# Refining a nanobody against a Bhargavaea DUF1934 protein

A tyrosine, with its broad aromatic ring, lies where two loops of a nanobody meet a strand of the target, a DUF1934 domain-containing protein from Bhargavaea. The sequence used may represent one domain of that protein. All structures here, and all verdicts on whether binding rises, falls or holds, are computed rather than measured.

Target sequence: MNGGIQMNIPEEGRAVSIRLVTTVRQPGEKPFRNFIRAEGQLIEKAGKTYLSFKETADGQEIRTMVRLGHEEGLIMRNGDVSMRLPLVPGERREGRYGNGSMDLPLTVKTDSVRYEPGSQGRFAAAYDLLSGSETVGTYDVEFIYSEGKA

Starting nanobody sequence: QVQLVESGGGLVQAGDSLRVSCAGSGFDMSMYSTGWFRQAPGKEREFVASIPLGGLIIYADSVRGRFTISRDNAESMMYLQMNSLKPEDTAVYYCAAGSPLIRRIGNVESWDYWGQGTQVTVSS

Predicted starting complex, target first:
């Protein structure tokens, strides 16, 4: 079983339009920015809020699920490769990146998370990804969602 | 053991489209960062596009919106669809592979494996 999620989340979420802005910074490089637009669901279950959406990259389907929290979060992505990133400010947490035959542990050093709920909401996080003691990159992610779009 | 072989280059006119391909062998492509660089005559090799961590696609600003990188991990193939080609896109295009957690994506020295390149020539 690959990846990080073993949840049976109900399909009764609220439909949302999503913008994901990712900035990747690496020493000696200009920052790289990526922009994704998607349609998905805002789901509330057991006192927790999730954002769920799919994206297609040239015939490959990736499902992203984000647990939105004021003091922490979790990013999960599932496709040919699975990724699980716990976002806990002030802590170094173990993340995962792999496909079931090979898994690479990551360290996630989270600087901040920020969650602004609402019919137009936002979840942002800033974190470093490390492999062993070496920084792979510094990431800023911003998930912006709006209810009522189809 | 890792081998990369490009194909699909050629001579086209400005405004045309062209797809170049990269066949990989000797590794599980899904567990590597893969990408495209290009080198015009008399210039340094420059970053074009990559699929690093978790399928997050990154493009150089000069090709964003015109080029599309894709990867078929089951067939060990990577592609670069190049639309709206300009004479300044003329270059040898190289595919590259490196650590799944590549640290300096735009730096040629960060990539461990390279193909031999395929020539793309765009006439005005």
């Amino acid at each position: 079983m690959n990846g990080g999620i073993q949840m049976n989340i109900p399909e009764e979420g609220r439909a949302v339009s999503i913008r994901l802005v990712t900035t990747v910074r690496q020493p000696g490089e200009k920052p790289f920015r990526n922009f994704i637009r998607a349609e998905g669901q805002l789901i509330e279950k057991a006192g927790k809020t999730y954002l769920s959406f799919k994206e297609t990259a040239d015939g490959q389907e990736i499902r992203t699920m984000v647990r939105l929290g004021h003091e922490e979060g979790l990013i999960m992505r599932n496709g040919d490769v699975s990724m699980r990133l716990p976002l806990v400010p002030g802590e170094r947490r173990e993340g995962r990146y792999g496909n079931g035959s090979m898994d690479l542990p990551l360290t996630v050093k989270t600087d901040s998370v920020r969650y602004e709920p609402g019919s137009q909401g936002r979840f942002a996080a800033a974190y470093d990804l490390l492999s062993g003691s070496e920084t792979v990159g510094t990431y800023d992610v911003e998930f912006i969602y709006s209810e009522g779009k189809a | 053991q890792v081998q990369l072989v490009e194909s699909g280059g050629g001579l086209v006119q400005a405004g045309d489209s062209l797809r170049v391909s990269c066949a990989g062998s000797g590794f599980d492509m899904s567990m590597y960062s893969t990408g495209w660089f290009r080198q015009a005559p008399g210039k340094e090799r420059e970053f074009v596009a990559s699929i690093p961590l978790g399928g997050l696609i990154i493009y150089a600003d000069s090709v964003r919106g015109r080029f599309t990188i894709s990867r078929d991990n089951a067939e060990s193939m990577m592609y670069l669809q190049m639309n709206s080609l300009k004479p300044e896109d003329t270059a040898v295009y190289y595919c590259a592979a490196g650590s799944p957690l590549i640290r300096r994506i735009g730096n040629v020295e960060s990539w461990d494996y390279w193909g031999q390149g395929t020539q793309v020539t765009v006439s005005s």

Numbering is sequential along each chain and follows no antibody scheme. The tyrosine is target Tyr97, and the nanobody's first two binding loops, CDR1 and CDR2, both touch it. The third, CDR3, follows the target loop from Gln26 to Glu29. Each trial modifies the parent, meaning the best design so far.

## Trial 1: R104H

Should R104H be made, recognition of the target is predicted to deteriorate. In CDR3 of the parent, Arg104 hydrogen-bonds to the backbone of target Pro27 and lies against Glu29. The histidine variant has no reliably modelled binding mode. A shorter, mostly neutral side chain may suit this acidic loop less well than a long, positive one. Arginine stays.

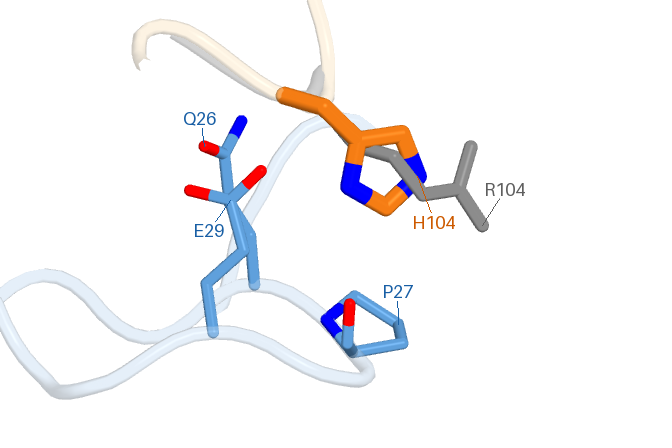
R104H beside target Gln26, Pro27 and Glu29, with the old side chain gray, the new one orange and target residues blue. Throughout, dashed lines are the polar contacts of just the one model drawn; the description keeps to bonds found in a majority of the models.

## Trial 2: I58L

The I58L variant is predicted to bind more avidly than the parent. Both isomers rest against target Phe32 from CDR2. Elsewhere, binder Ser30 gains a backbone hydrogen bond to target Asn99, while binder Asn73 loses its bond to target Asp80. Leucine's different branching may fit the ring better, although the contacts offer no clear explanation. I58L is carried forward.

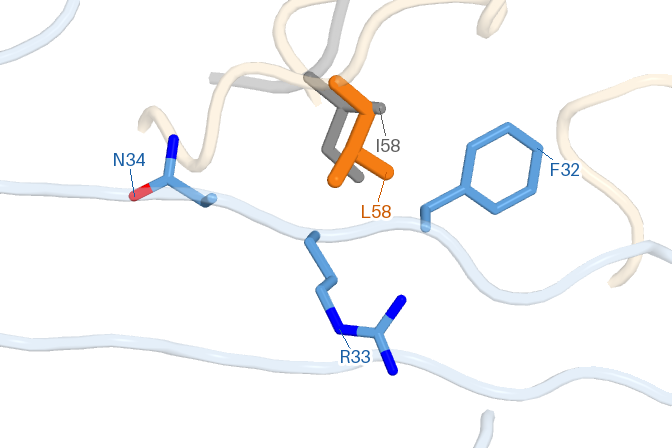
I58L with target Phe32, Arg33 and Asn34.

## Trial 3: L58N

Incorporating L58N is expected to reduce affinity sharply. The parent's Leu58 covers target Phe32, whereas the asparagine variant cannot be placed on the target with any certainty. The two side chains are similar in size, which suggests that a polar amide is a poor replacement for hydrocarbon beside this ring. Leucine is retained.

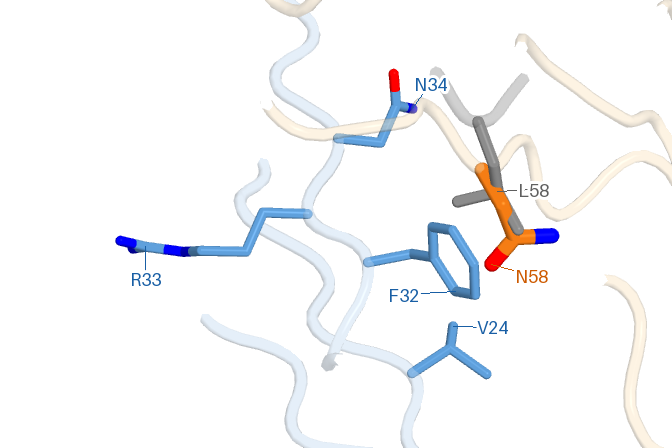
L58N with target Val24, Phe32, Arg33 and Asn34.

## Trial 4: I105V

For I105V, the predicted effect on binding is strongly unfavorable. Ile105 in CDR3 forms a backbone hydrogen bond with target Gln26, and its side chain touches both Gln26 and Phe32. Valine keeps the bond and the Phe32 contact but no longer fits against Gln26. CDR2 contacts also rearrange, with Leu56 exchanging target Asn34 for Tyr139. Isoleucine's extra carbon appears to help fill the space here, and the parent is kept.

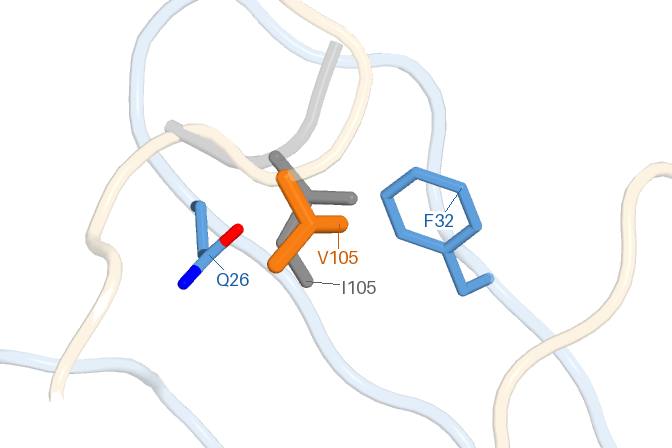
I105V with target Gln26 and Phe32.

## Trial 5: I57K

In the model, the I57K variant engages the target more strongly than the parent does. Ile57 in CDR2 contributes only a backbone hydrogen bond to target Asn34. Lysine preserves it and adds a salt bridge to target Asp58, a plausible source of the gain. CDR1 adjusts too, with Met31 gaining contact with target Tyr97 and Gly98, and Asp28 replacing Ser30 as the partner of target Asn99. This variant becomes the parent.

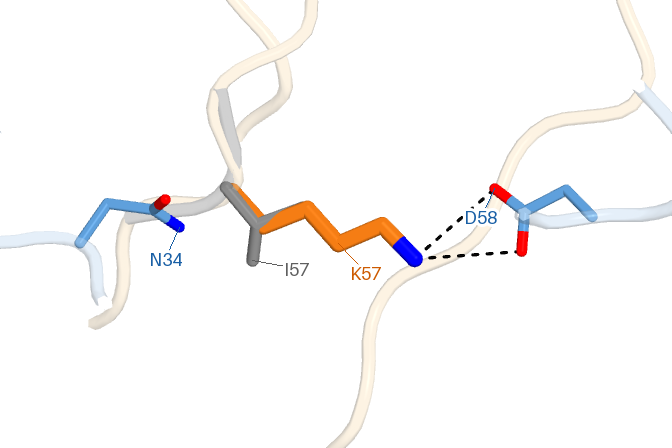
I57K with target Asn34 and Asp58.

## Trial 6: P52F/L53I

With P52F/L53I in place, recognition of the target is predicted to improve. In CDR2, Pro52 has no consistent target contact, while phenylalanine brushes target Val24, Gln26, Val136 and Tyr139. Ile53 keeps leucine's contact with target Tyr97 and also reaches Leu106. Binder Gly54 gains a backbone hydrogen bond to target Arg77, and framework Arg64 bonds to the backbone of target Arg33.

Fuller coverage of a largely hydrophobic surface could explain the result, but neither substitution can be credited alone. Both are carried forward.

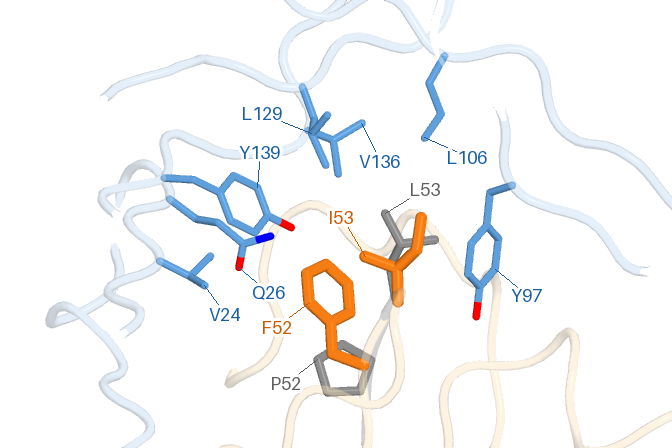
P52F/L53I with target Val24, Gln26, Tyr97, Leu106, Val136 and Tyr139.

## Trial 7: R103Y

The R103Y variant is predicted to bind far less avidly than the parent. Arg103 in CDR3 makes a backbone hydrogen bond to target Gln26, lies along Glu134 and Val136, and forms a salt bridge with Glu134. Tyrosine retains only the Val136 contact. Losing both the charge pair and the backbone bond probably accounts for the decline, so arginine remains.

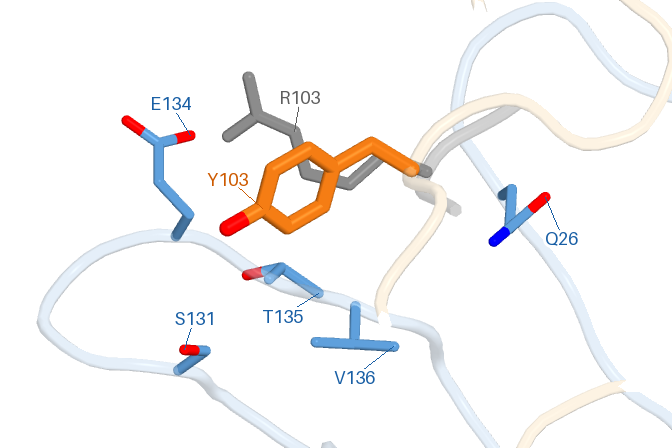
R103Y with target Gln26, Glu134, Thr135 and Val136.

## Trial 8: N107S

Incorporating N107S is expected to leave affinity about the same. Asn107 in CDR3 only grazes target Glu29, whereas serine hydrogen-bonds to it through both backbone and side chain. Meanwhile, binder Leu101 loses contact with target Leu104. New hydrogen bonds need not bring a net gain, perhaps because they replace bonds to water. The parent is unchanged.

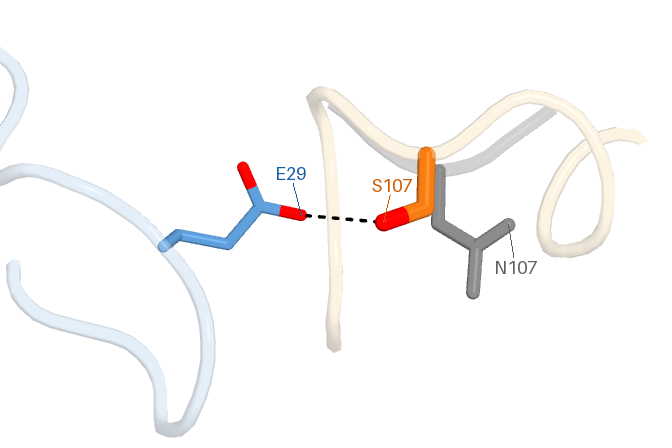
N107S with target Glu29.

## Trial 9: L56N

The computed effect of L56N is strongly unfavorable. Leu56 in CDR2 nestles against target Thr22 and Asn34, and with asparagine no dependable arrangement of the complex emerges. Although both target residues are polar, leucine presumably covers their carbon-bearing surfaces in a way that an amide cannot match. Leucine stays.

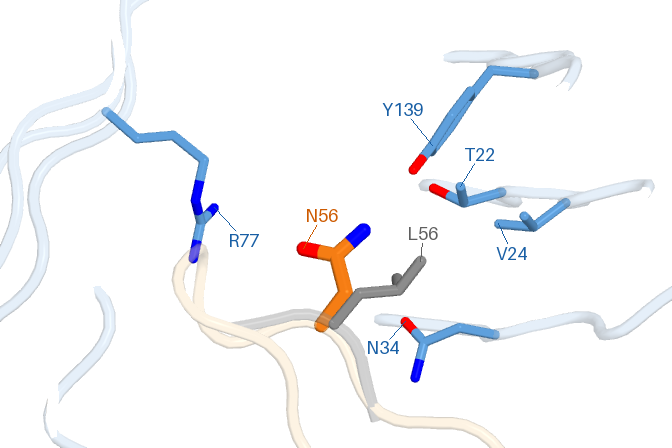
L56N, with the variant laid onto the parent's pose, beside target Thr22, Val24, Asn34, Arg77 and Tyr139.

## Trial 10: I102V

As modelled, the I102V variant engages the target about as strongly as the parent does. Either residue at this CDR3 position makes a backbone hydrogen bond to target Gln26, with no side-chain contact. That likely explains why trimming a carbon matters little, even though binder Met31 loses touch with target Leu104. The substitution is not adopted.

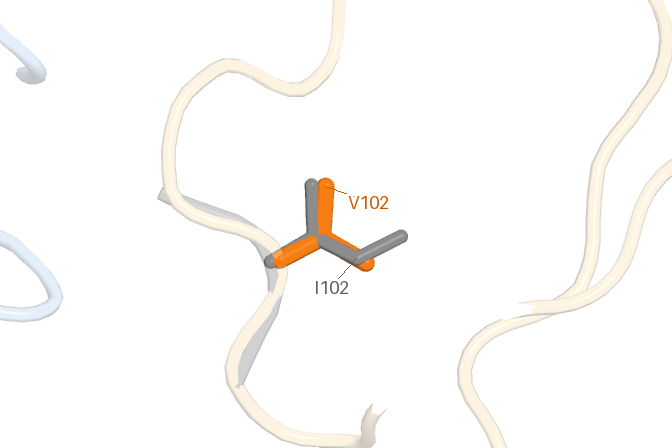
I102V, with no target residue close enough to be drawn.

## Trial 11: I105E

Should I105E be made, predicted recognition deteriorates severely. Isoleucine's contacts with target Gln26 and Phe32 disappear. Glutamate makes a backbone hydrogen bond to target Glu29 instead, but brings the two negative charges close together. The nanobody shifts, separating its Phe47 from target Phe32, Leu56 from Thr22, and Lys57 from Asn34. Together with the valine result, this suggests a need for a sufficiently large nonpolar side chain. Ile105 is kept.

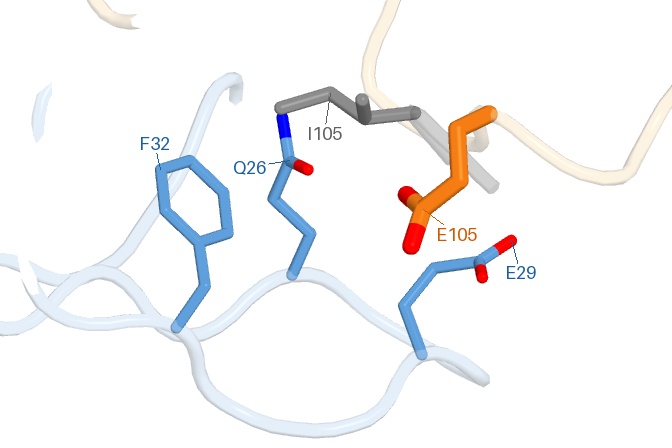
I105E with target Gln26, Glu29 and Phe32.

## Trial 12: I53S

The I53S variant is expected to bind much less avidly than the parent. Ile53 in CDR2 sits against target Tyr97 and Leu106, while serine makes only glancing contact with Tyr97. Binder Met31 also loses target Val81 and Leu104, and the bond from binder Gly54 to target Arg77 disappears. A small polar residue seems to leave this hydrophobic region underfilled. Isoleucine is retained.

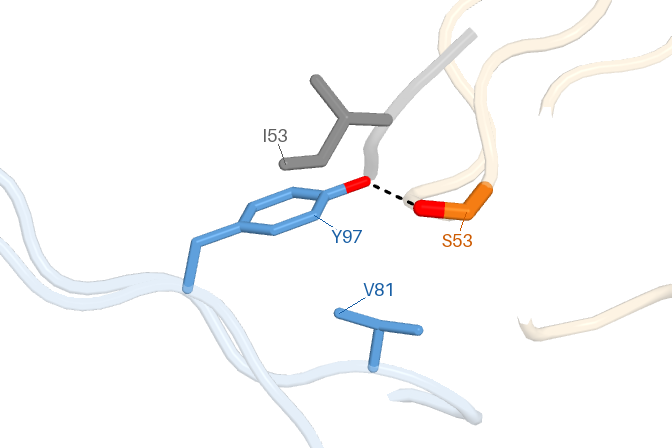
I53S, with the parent laid onto the variant's pose, beside target Val81 and Tyr97.

## Trial 13: L101F

Incorporating L101F is predicted to boost affinity. Leu101 in CDR3 contacts target Leu104, Leu106 and Val136. Phenylalanine keeps these partners and extends to Tyr97 and Ser131, although neighboring binder Pro100 parts from target Leu104. The larger ring probably fills the hydrophobic patch more completely. L101F joins the parent.

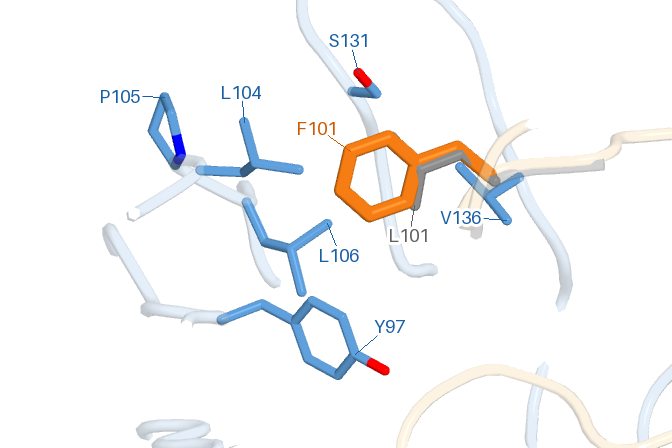
L101F with target Tyr97, Leu104, Leu106, Ser131 and Val136.

## Trial 14: F52S

For F52S, the predicted effect is highly unfavorable. In the current parent, Phe52 of CDR2 leans on target Val136, and the serine variant yields no trustworthy model of the complex. Lost nonpolar bulk may contribute. However, earlier designs accommodate proline here without a consistent contact, so serine may also leave the loop less well shaped. Phenylalanine stays.

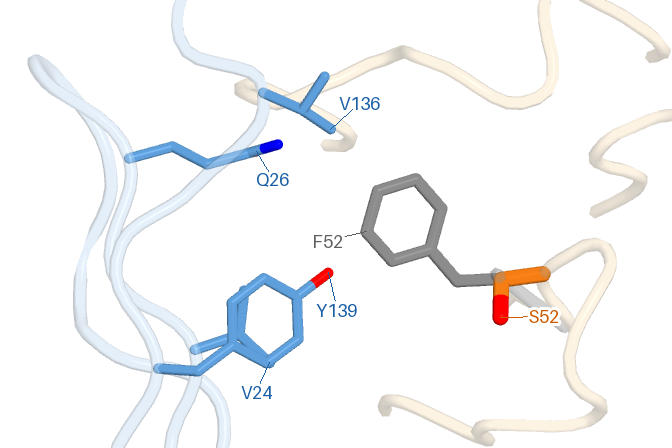
F52S, with the variant laid onto the parent's pose, beside target Val24, Gln26, Val136 and Tyr139.

## Trial 15: F52L/G54L

The F52L/G54L variant is computed to engage the target far less strongly than the parent does. Leu52 loses phenylalanine's contact with target Val136 and finds no lasting replacement. Leu54 presses against target Arg77, Met83 and Tyr97, but gives up glycine's backbone hydrogen bonds to Arg77 and Tyr97. Either CDR2 substitution, or both, could cause the decline. Neither is carried forward.

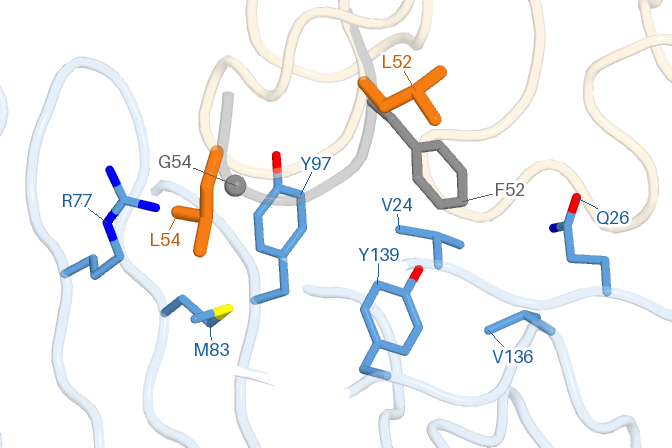
F52L/G54L with target Arg77, Met83, Tyr97, Val136 and Tyr139.

## Trial 16: G54I

Should G54I be made, recognition is expected to deteriorate. Isoleucine keeps glycine's backbone hydrogen bond to target Tyr97 and adds side-chain contact with Arg77 and Met83, but loses the bond to Arg77. Binder Met31 also leaves Tyr97, and binder Arg64 releases target Arg33. As with leucine, added bulk may hinder the close backbone approach that glycine allows. Gly54 remains.

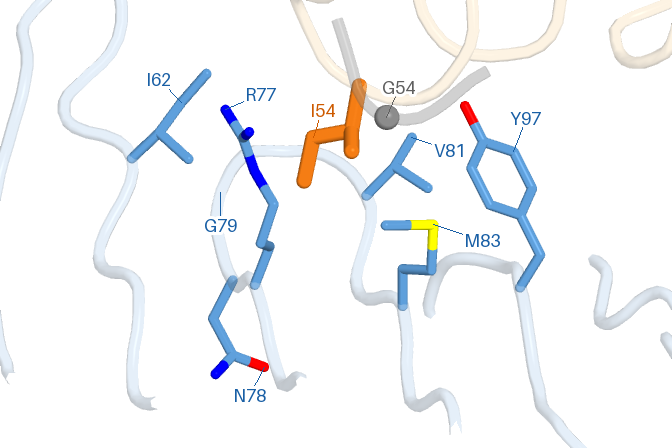
G54I with target Arg77, Met83 and Tyr97.

## The resulting design

The best design overall is the variant from trial 13, which carries P52F/L53I/I57K/I58L/L101F. It is predicted to bind far better than the starting nanobody, and its interface is modelled with confidence.

Final nanobody sequence: QVQLVESGGGLVQAGDSLRVSCAGSGFDMSMYSTGWFRQAPGKEREFVASIFIGGLKLYADSVRGRFTISRDNAESMMYLQMNSLKPEDTAVYYCAAGSPFIRRIGNVESWDYWGQGTQVTVSS

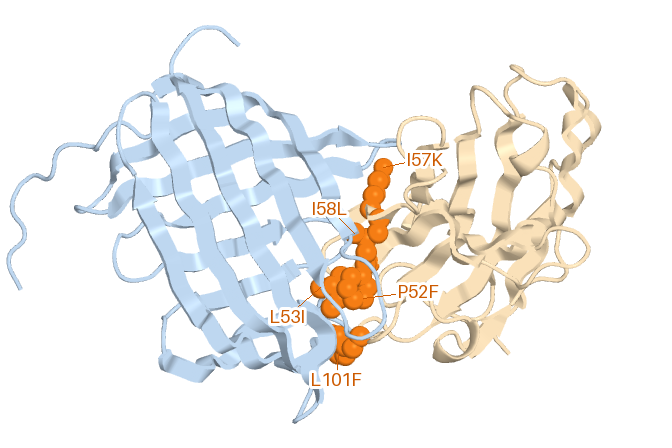
The whole final complex, with the target pale blue, the binder pale orange and the side chains that differ from the start as orange spheres.

## What the target wants from a binder

The predictions favor substantial nonpolar side chains over two regions. Binder Met31, Phe52, Ile53 and Phe101 cover the patch around target Tyr97, Leu104, Leu106 and Val136. Binder Phe47, Leu58 and Ile105 gather around target Phe32, with Leu56 nearby against target Thr22 and Asn34.

They also favor positive charge facing acidic residues, with binder Arg103 pairing with target Glu134 and binder Arg104 with target Glu29. Lysine is preferred to isoleucine at binder position 57, although its salt bridge to target Asp58 is not evident in the final model. Backbone hydrogen bonds complete the interface, linking CDR3 to target Gln26 and Glu29, and binder Gly54 to target Arg77 and Tyr97.

Binder positions 102 and 107 tolerate the conservative substitutions tried. Elsewhere in the binder, the predictions argue against small polar residues at 52, 53, 56 and 58, bulk at 54, loss of arginine at 103 or 104, and a shorter or acidic side chain at 105.